Designing a minibinder for the chromophore lyase CpcS/CpeS

The target is the chromophore lyase CpcS/CpeS from Erythrotrichiaceae, or possibly one domain of it: MIPKNQESCIDIDNFFTMNLGNWLTQKTSYNPSSKKHTTSTTKTFIKKIEDHTSILNLLNNNKYENLSTTNKIQAYNITSEKGRREASSVLTYIEQHDSKSDGIIYKIGTNKNNQNTIGEFQLIGNVLKILIKHKRFAIEEKIWFINKNLKLTKSIIKREDHCVLISFVSEIKIE

The starting design is a minibinder of 68 residues: EKEILLKIDGVVVFKKRTPDRITYVILLIEDGEIIHIIIVTFSSDDPPDDFRPISKPPDPDDLEELLR

Predicted complex (target, then binder):
Amino acid sequence: MIPKNQESCIDIDNFFTMNLGNWLTQKTSYNPSSKKHTTSTTKTFIKKIEDHTSILNLLNNNKYENLSTTNKIQAYNITSEKGRREASSVLTYIEQHDSKSDGIIYKIGTNKNNQNTIGEFQLIGNVLKILIKHKRFAIEEKIWFINKNLKLTKSIIKREDHCVLISFVSEIKIE
Amino acid sequence: EKEILLKIDGVVVFKKRTPDRITYVILLIEDGEIIHIIIVTFSSDDPPDDFRPISKPPDPDDLEELLR
């Protein structure tokens, strides 16, 4: 008898296909120094960008010039909504050397405060690991699906190797 | 109706199945302490086209009753 949630071999494309759709997002942030928690709830909408011209224009406008011409590029629009506030970004990933398990990931803000980040991803089993380093800060994220309707994310923010914030996100598919 | 333990980097997931529901209890553990609890319940029928998540803030009494 095959266990109900037995993992099949998944690659980064399959991971992000499961990520598509509308999600109810609950985020809890924990400060280990103060021992304080904060929690927020938003709606998250994730759609694939199919227009390659739009993807190339976005990357060129943000001067991402280290792309290999042989790498596969996929992009997703991510919109978050809380009350009347709305934020949007584009998540782009690039597979490295024909590998479907590691590469580069870009997050490009689409509003006035273009907050762009670049990180390295590694998909190990069914867990997506993302490492973002900037100056003295590092963000380590782990993302995985419990089932097709429940996604979990744990993020650890370190400053010079000291954990300053832990973020935990649960996302439940809605429709 | 077996409990399944999944442990990744301080996150522990319990699965409890009853005839009509699947309940996930998710614990976030840091420094040996539970700092966050999430309870999510889905229909145990073959998932329909619609969505049926229930997510609520942690409550120790609810957690103990659910895991009983």

The site lies mostly on the target's β-strands, which present nonpolar side chains such as I146, L150, L152 and F168 alongside polar ones such as Q26, T28, K154 and S170. Every structure and outcome here is computed, with a predicted interface standing in for a laboratory measurement. Each candidate is made from, and compared with, the best design so far, called the template. The first template is the starting design, which has no reliably predicted position on the target.

The first candidate carries L6F, in the binder's first strand, and predicted affinity is essentially unchanged. Phenylalanine is larger than leucine and keeps the position nonpolar, but neither design settles into a definite complex. The template stays.

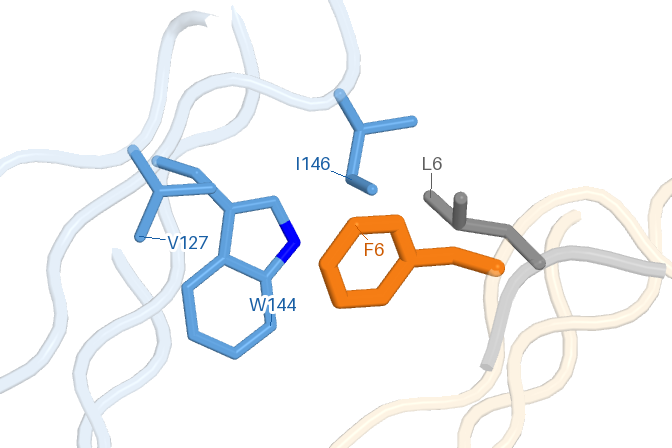
L6F near target V127, W144 and I146, with the old side chain gray, the new one orange and target residues blue, as in all the close-ups. Only one of the repeated predictions is pictured each time, with dashes for its possible hydrogen bonds; the text goes by what most predictions agree on, which may be fewer bonds.

With G10A, in the loop after that strand, the modelled interaction gets weaker. Glycine can adopt backbone angles that are costly for alanine, so the loop may be strained, although there are no dependable contacts to examine.

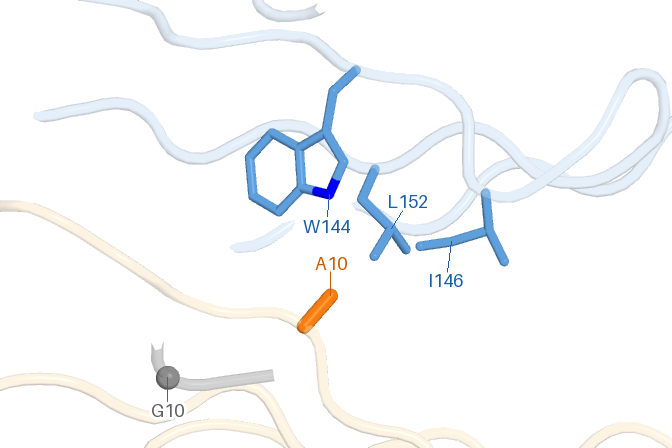
G10A near target W144, I146 and L152, with the old binder overlaid on the new pose.

F42S/F51D alters the fourth and fifth strands, and predicted affinity falls. Both replacements exchange an aromatic ring for a small polar group, removing surface that could be buried. The binder's placement is still uncertain, and the two effects cannot be separated.

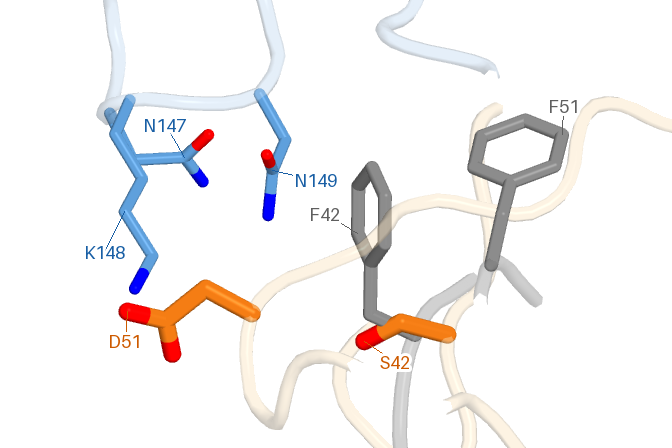
F42S/F51D with target N147, K148 and N149, the old binder overlaid on the new pose.

V11K, in the second strand, weakens the modelled interaction. A long, charged side chain takes the place of a compact one that favors strands. That could disfavor the fold or its packing, but no reliable complex is available to show which.

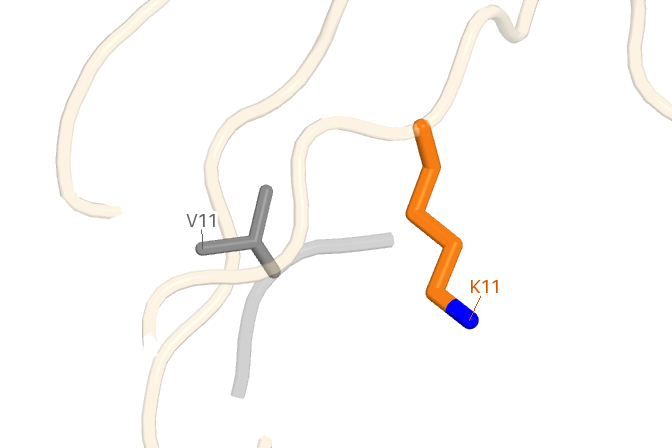
V11K, with the old binder overlaid on the new pose and no target residue near enough to draw.

For D9Y/F51L, predicted affinity drops. The first loop loses a negative charge and the fifth strand loses a ring. With the binding arrangement unresolved, contacts offer no explanation.

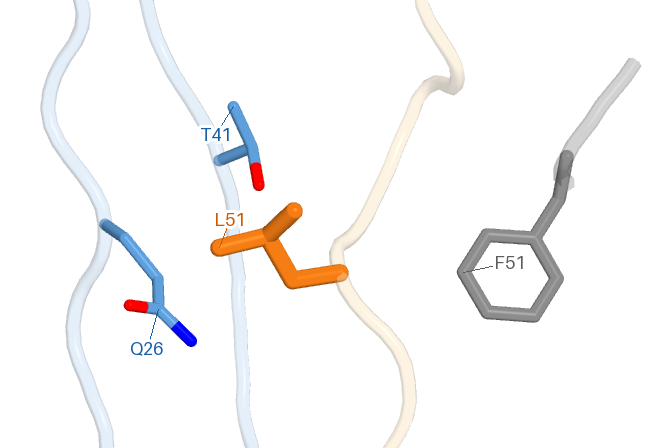
F51L near target Q26 and T41, with the old binder overlaid on the new pose.

V25I, in the third strand, leaves the modelled interaction about level. It adds just a methylene group to a branched side chain, and the binder still has no settled position. None of the replacements so far is kept.

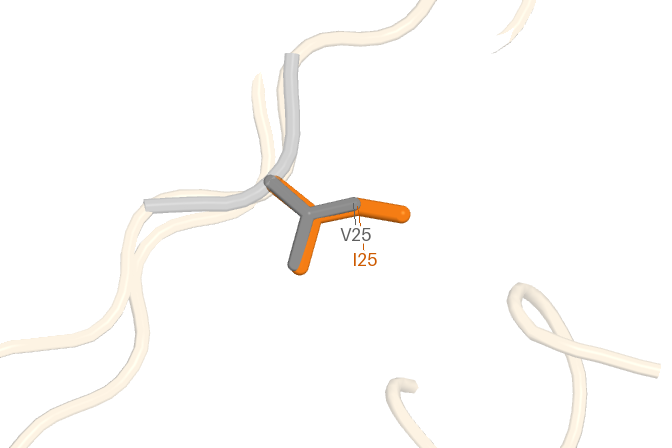
V25I, with no target residue near enough to draw.

The candidate I35P/I38V changes the fourth strand in two places, and predicted affinity declines. Proline lacks the backbone NH used in strand pairing, while valine offers less packing surface than isoleucine. Either could matter, and the uncertain complex cannot distinguish them.

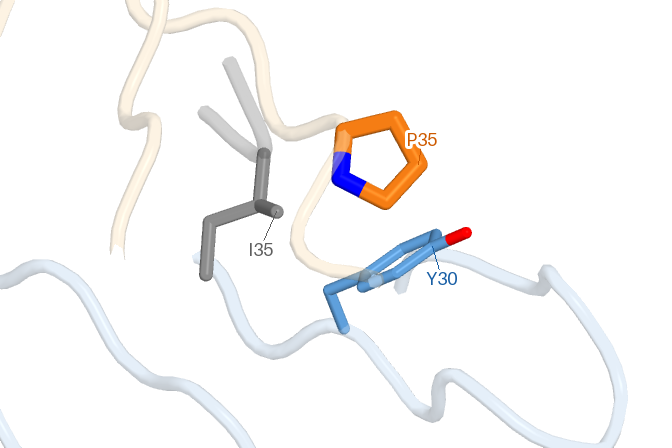
I35P near target Y30, with the old binder overlaid on the new pose.

E30Y/F51Y puts tyrosines in the third and fifth strands, and the modelled interaction gets stronger. The binder now takes up a well-defined position. Its Y30 rests against target P32 and I166, nonpolar partners that plausibly suit a ring better than glutamate. Its Y51 lies against target L24, Q26 and I172 and hydrogen-bonds to both the side chain and backbone of S170. Tyrosine keeps the ring of phenylalanine and adds a hydroxyl, a good match for such a mixed surface. The credit belongs to the pair, and this candidate becomes the template.

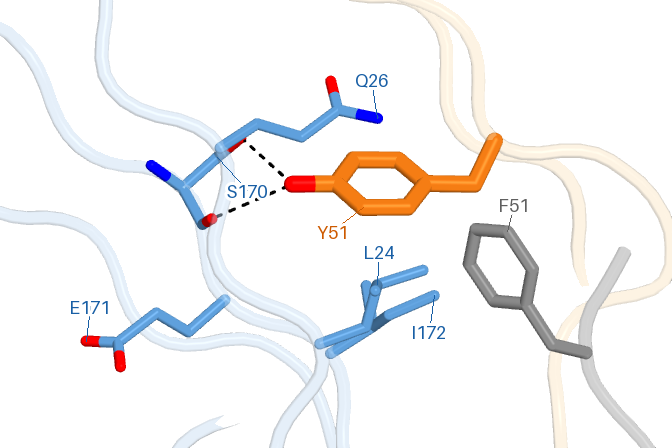
F51Y among target L24, Q26, S170, E171 and I172, with the old binder overlaid on the new pose.

With I26F/P53A, in the third and fifth strands, predicted affinity holds roughly steady. Binder I26 contacts target L152 and F168, whereas phenylalanine keeps L152 and trades F168 for I146 and L150. Binder P53 sits against target Q26, while alanine only grazes Q26 and I172. Elsewhere, binder D9 and H36 gain packing as V11 and V13 lose some. Contacts seem to be redistributed without net benefit, and the template is retained.

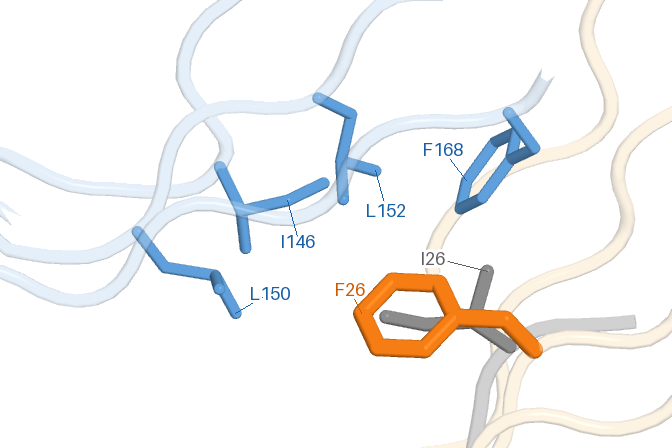
I26F beside target I146, L150, L152 and F168.

Y24W/L28E, both in the third strand, lowers predicted affinity. In the template, binder Y24 lies on target I146 and L150 and hydrogen-bonds to N147, while binder L28 meets K154 and F168. The candidate can no longer be placed reliably. Tryptophan may be too bulky, or glutamate may be costly to bury beside F168 despite the nearby lysine. The pair is discarded.

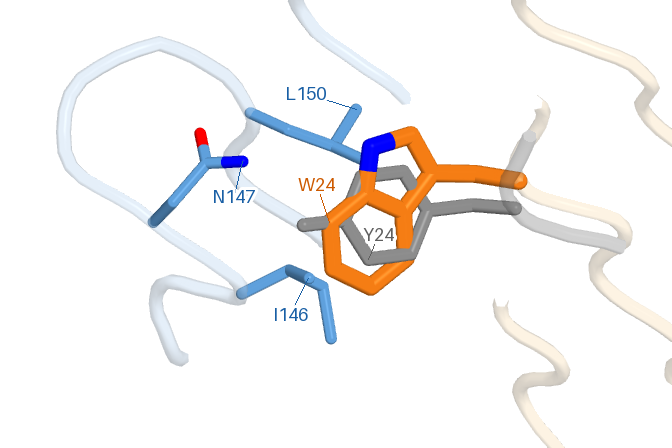
Y24W beside target I146, N147 and L150.

P53H changes the fifth strand, and the modelled interaction becomes much stronger. Proline contacts only target Q26. Histidine keeps that contact, extends to S170 and I172, and hydrogen-bonds to S170. A flat ring with polar nitrogens appears to suit this patch, much as tyrosine does at binder position 51. Farther away, binder H36 gains contact with target H37, V40 reaches target L150, and D46 forms a salt bridge with target K148, suggesting a better fit overall. This single replacement is carried into the new template.

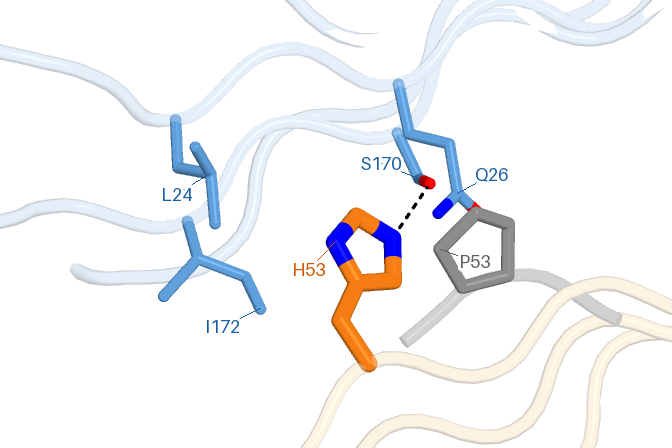
P53H among target L24, Q26, S170 and I172, with the old binder overlaid on the new pose.

For D46Y/R52S, predicted affinity falls. In the loop before the fifth strand, tyrosine gives up the salt bridge to target K148 and merely brushes K173 and E175. In the strand itself, serine loses the faint contact of arginine with target I172. Binder P48 and Y51 gain contacts, but H36, V40 and F42 lose theirs with target H37, L150 and N149, respectively. A loosening of the fourth strand's fit may explain the decline, and the template stands.

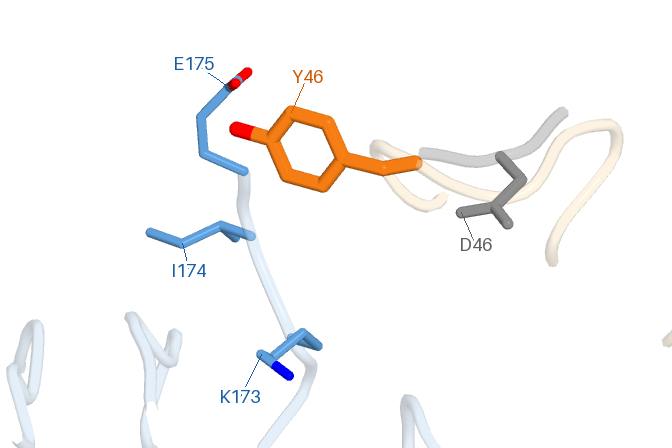
D46Y near target K173, I174 and E175, with the old binder overlaid on the new pose.

L28N makes little difference to the modelled interaction. Like leucine, asparagine lies against target F168, and it adds a hydrogen bond to K154. Binder I29 also bonds to K154 through its backbone, and D9 forms a salt bridge with target K142. These polar contacts may only repay the cost of taking their groups out of water. Leucine is kept.

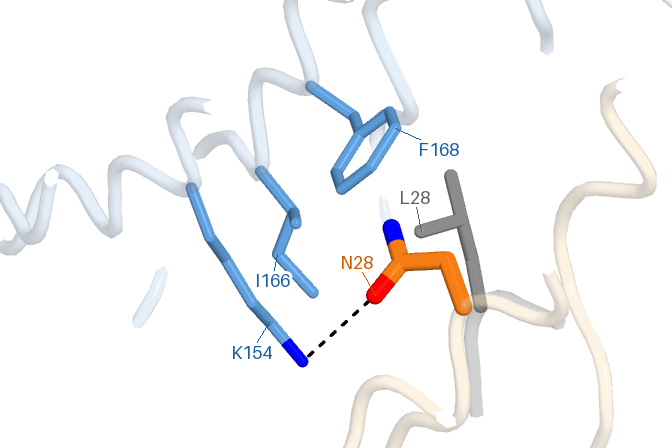
L28N beside target K154, I166 and F168.

With Y24R/L28I, predicted affinity falls steeply. The defined complex disappears, and with it the contacts of binder Y24 with target I146, N147 and L150 and of binder L28 with F168. Arginine brings charge to a largely nonpolar patch and seems the likelier cause. However, isoleucine branches closer to the backbone than leucine and could also disturb the fit. Neither is adopted.

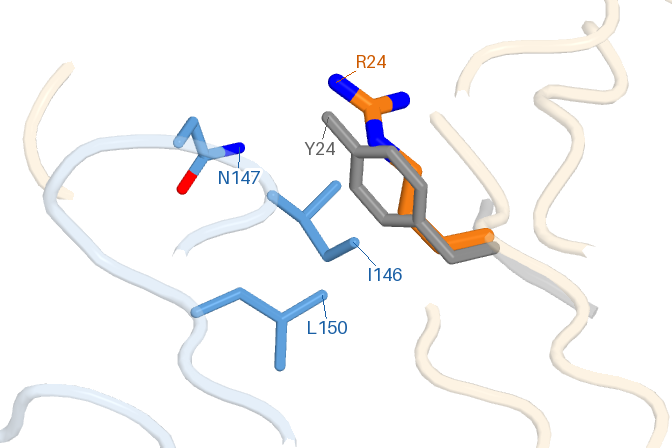
Y24R beside target I146, N147 and L150.

L5F/D9Y, in the first strand and adjoining loop, makes the modelled interaction much weaker. Binder L5 has no consistent target contact in the template, while D9 hydrogen-bonds through its backbone to target K154. The candidate has no dependable placement. Added bulk or the loss of negative charge near the target's lysines could be responsible. D9Y has now appeared in two unfavorable pairs, though neither isolates it.

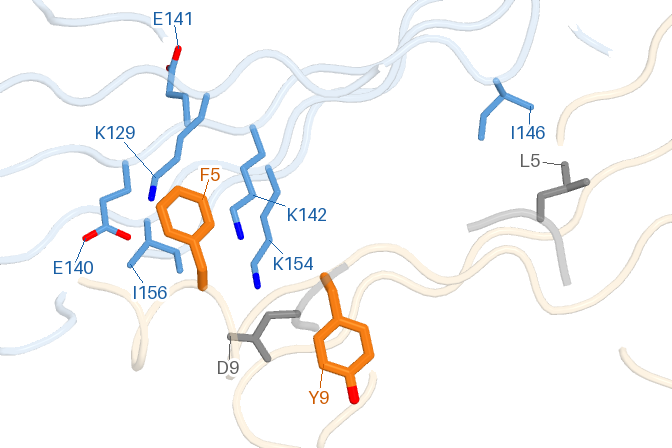
L5F/D9Y with target K129, E140, E141, K142, I146, K154 and I156, the variant overlaid on the earlier design's pose.

L5I leaves predicted affinity about where it was. Isoleucine just reaches target I146, where leucine has no steady partner, consistent with a peripheral position. Binder D9 gains salt bridges to target K142 and K154 without an evident net benefit, so the template is unchanged.

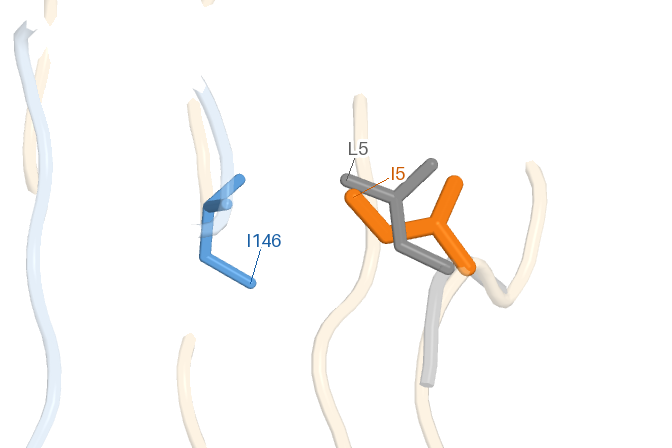
L5I near target I146.

Under Y24N, the modelled interaction weakens. Asparagine still touches target L150 but loses the contact with I146 and the hydrogen bond to N147. Binder H53 also loses packing against target S170, and S55 its bond to T28, although D9 gains a salt bridge to K142. The tyrosine ring probably provides a fit that a short amide cannot match, and it stays.

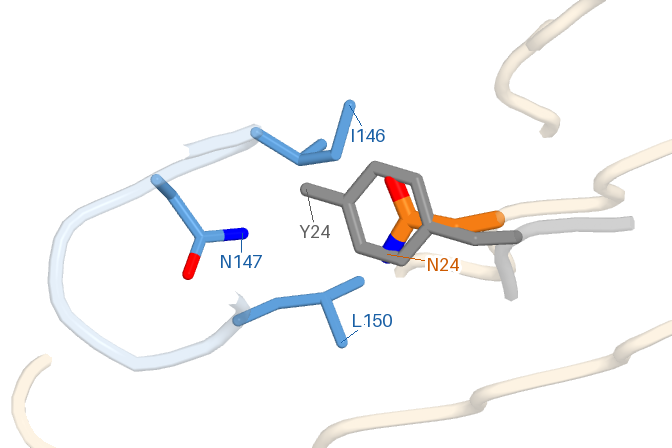
Y24N beside target I146, N147 and L150.

H36V/D46G changes the fourth strand and the following loop, and predicted affinity rises. Histidine contacts target T28 and H37, whereas valine keeps T28 and turns to F168, a natural partner for a nonpolar side chain. Glycine gives up the salt bridge to target K148, but its backbone and that of binder D45 now hydrogen-bond to N149, perhaps because the loop can bend more freely. Binder F42 gains contact with target N147, and P48 with I172. In exchange, binder Y24 loses its contacts with N147 and L150, and I35 its backbone bond to H37. Both replacements are kept, their separate contributions unknown.

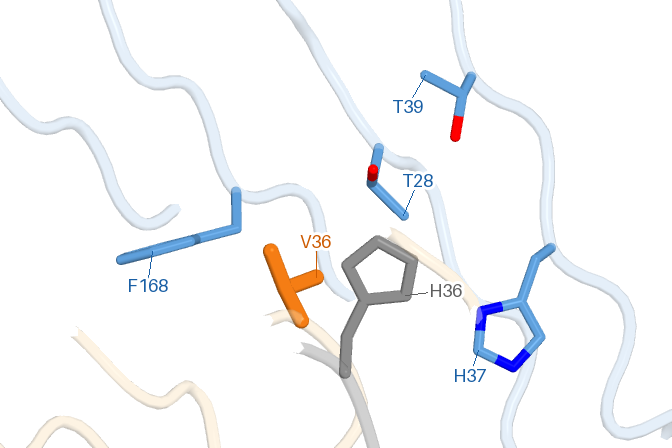
H36V among target T28, H37, T39 and F168.

This candidate, E30Y/H36V/D46G/F51Y/P53H relative to the start, is the best overall, with a confidently modelled interface and far higher predicted affinity than the starting design. Its sequence is: EKEILLKIDGVVVFKKRTPDRITYVILLIYDGEIIVIIIVTFSSDGPPDDYRHISKPPDPDDLEELLR

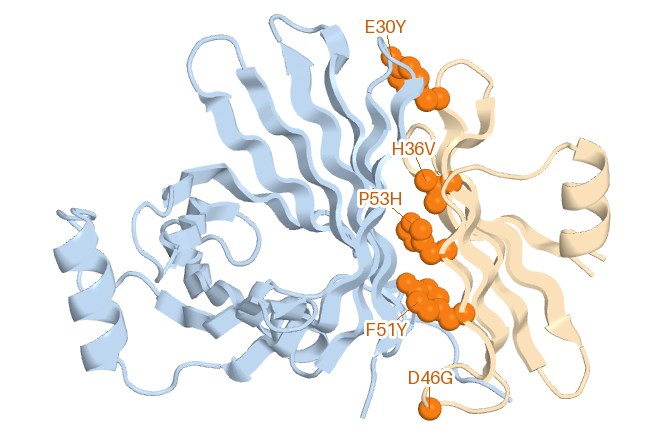
The final complex, with the target pale blue, the binder pale orange and the side chains that differ from the start as orange spheres.

For this target, the predictions favor a broad nonpolar face bordered by rings that can hydrogen-bond. Binder I8, V11, V13, Y24, I26, L28, V36, I38, V40 and F42 together cover target V127, W144, I146, L150, L152 and F168, while binder Y30 caps P32 and I166. Beside target Q26, T28 and S170, the favored residues are tyrosine at binder position 51 and histidine at 53, the latter giving the clearest single gain. Position 24 does best with tyrosine, and a flexible loop at 46 appears to suit target N149.

The predictions argue against asparagine at binder position 24 and, with less structural support, against alanine at 10 and lysine at 11. Arginine or tryptophan at 24, glutamate at 28, proline at 35 and tyrosine at 9 or 46 also call for caution, although each is seen only in a pair. Extra salt bridges to the target's lysines bring no consistent predicted gain, so close packing and well-placed hydrogen bonds appear to be the better priorities.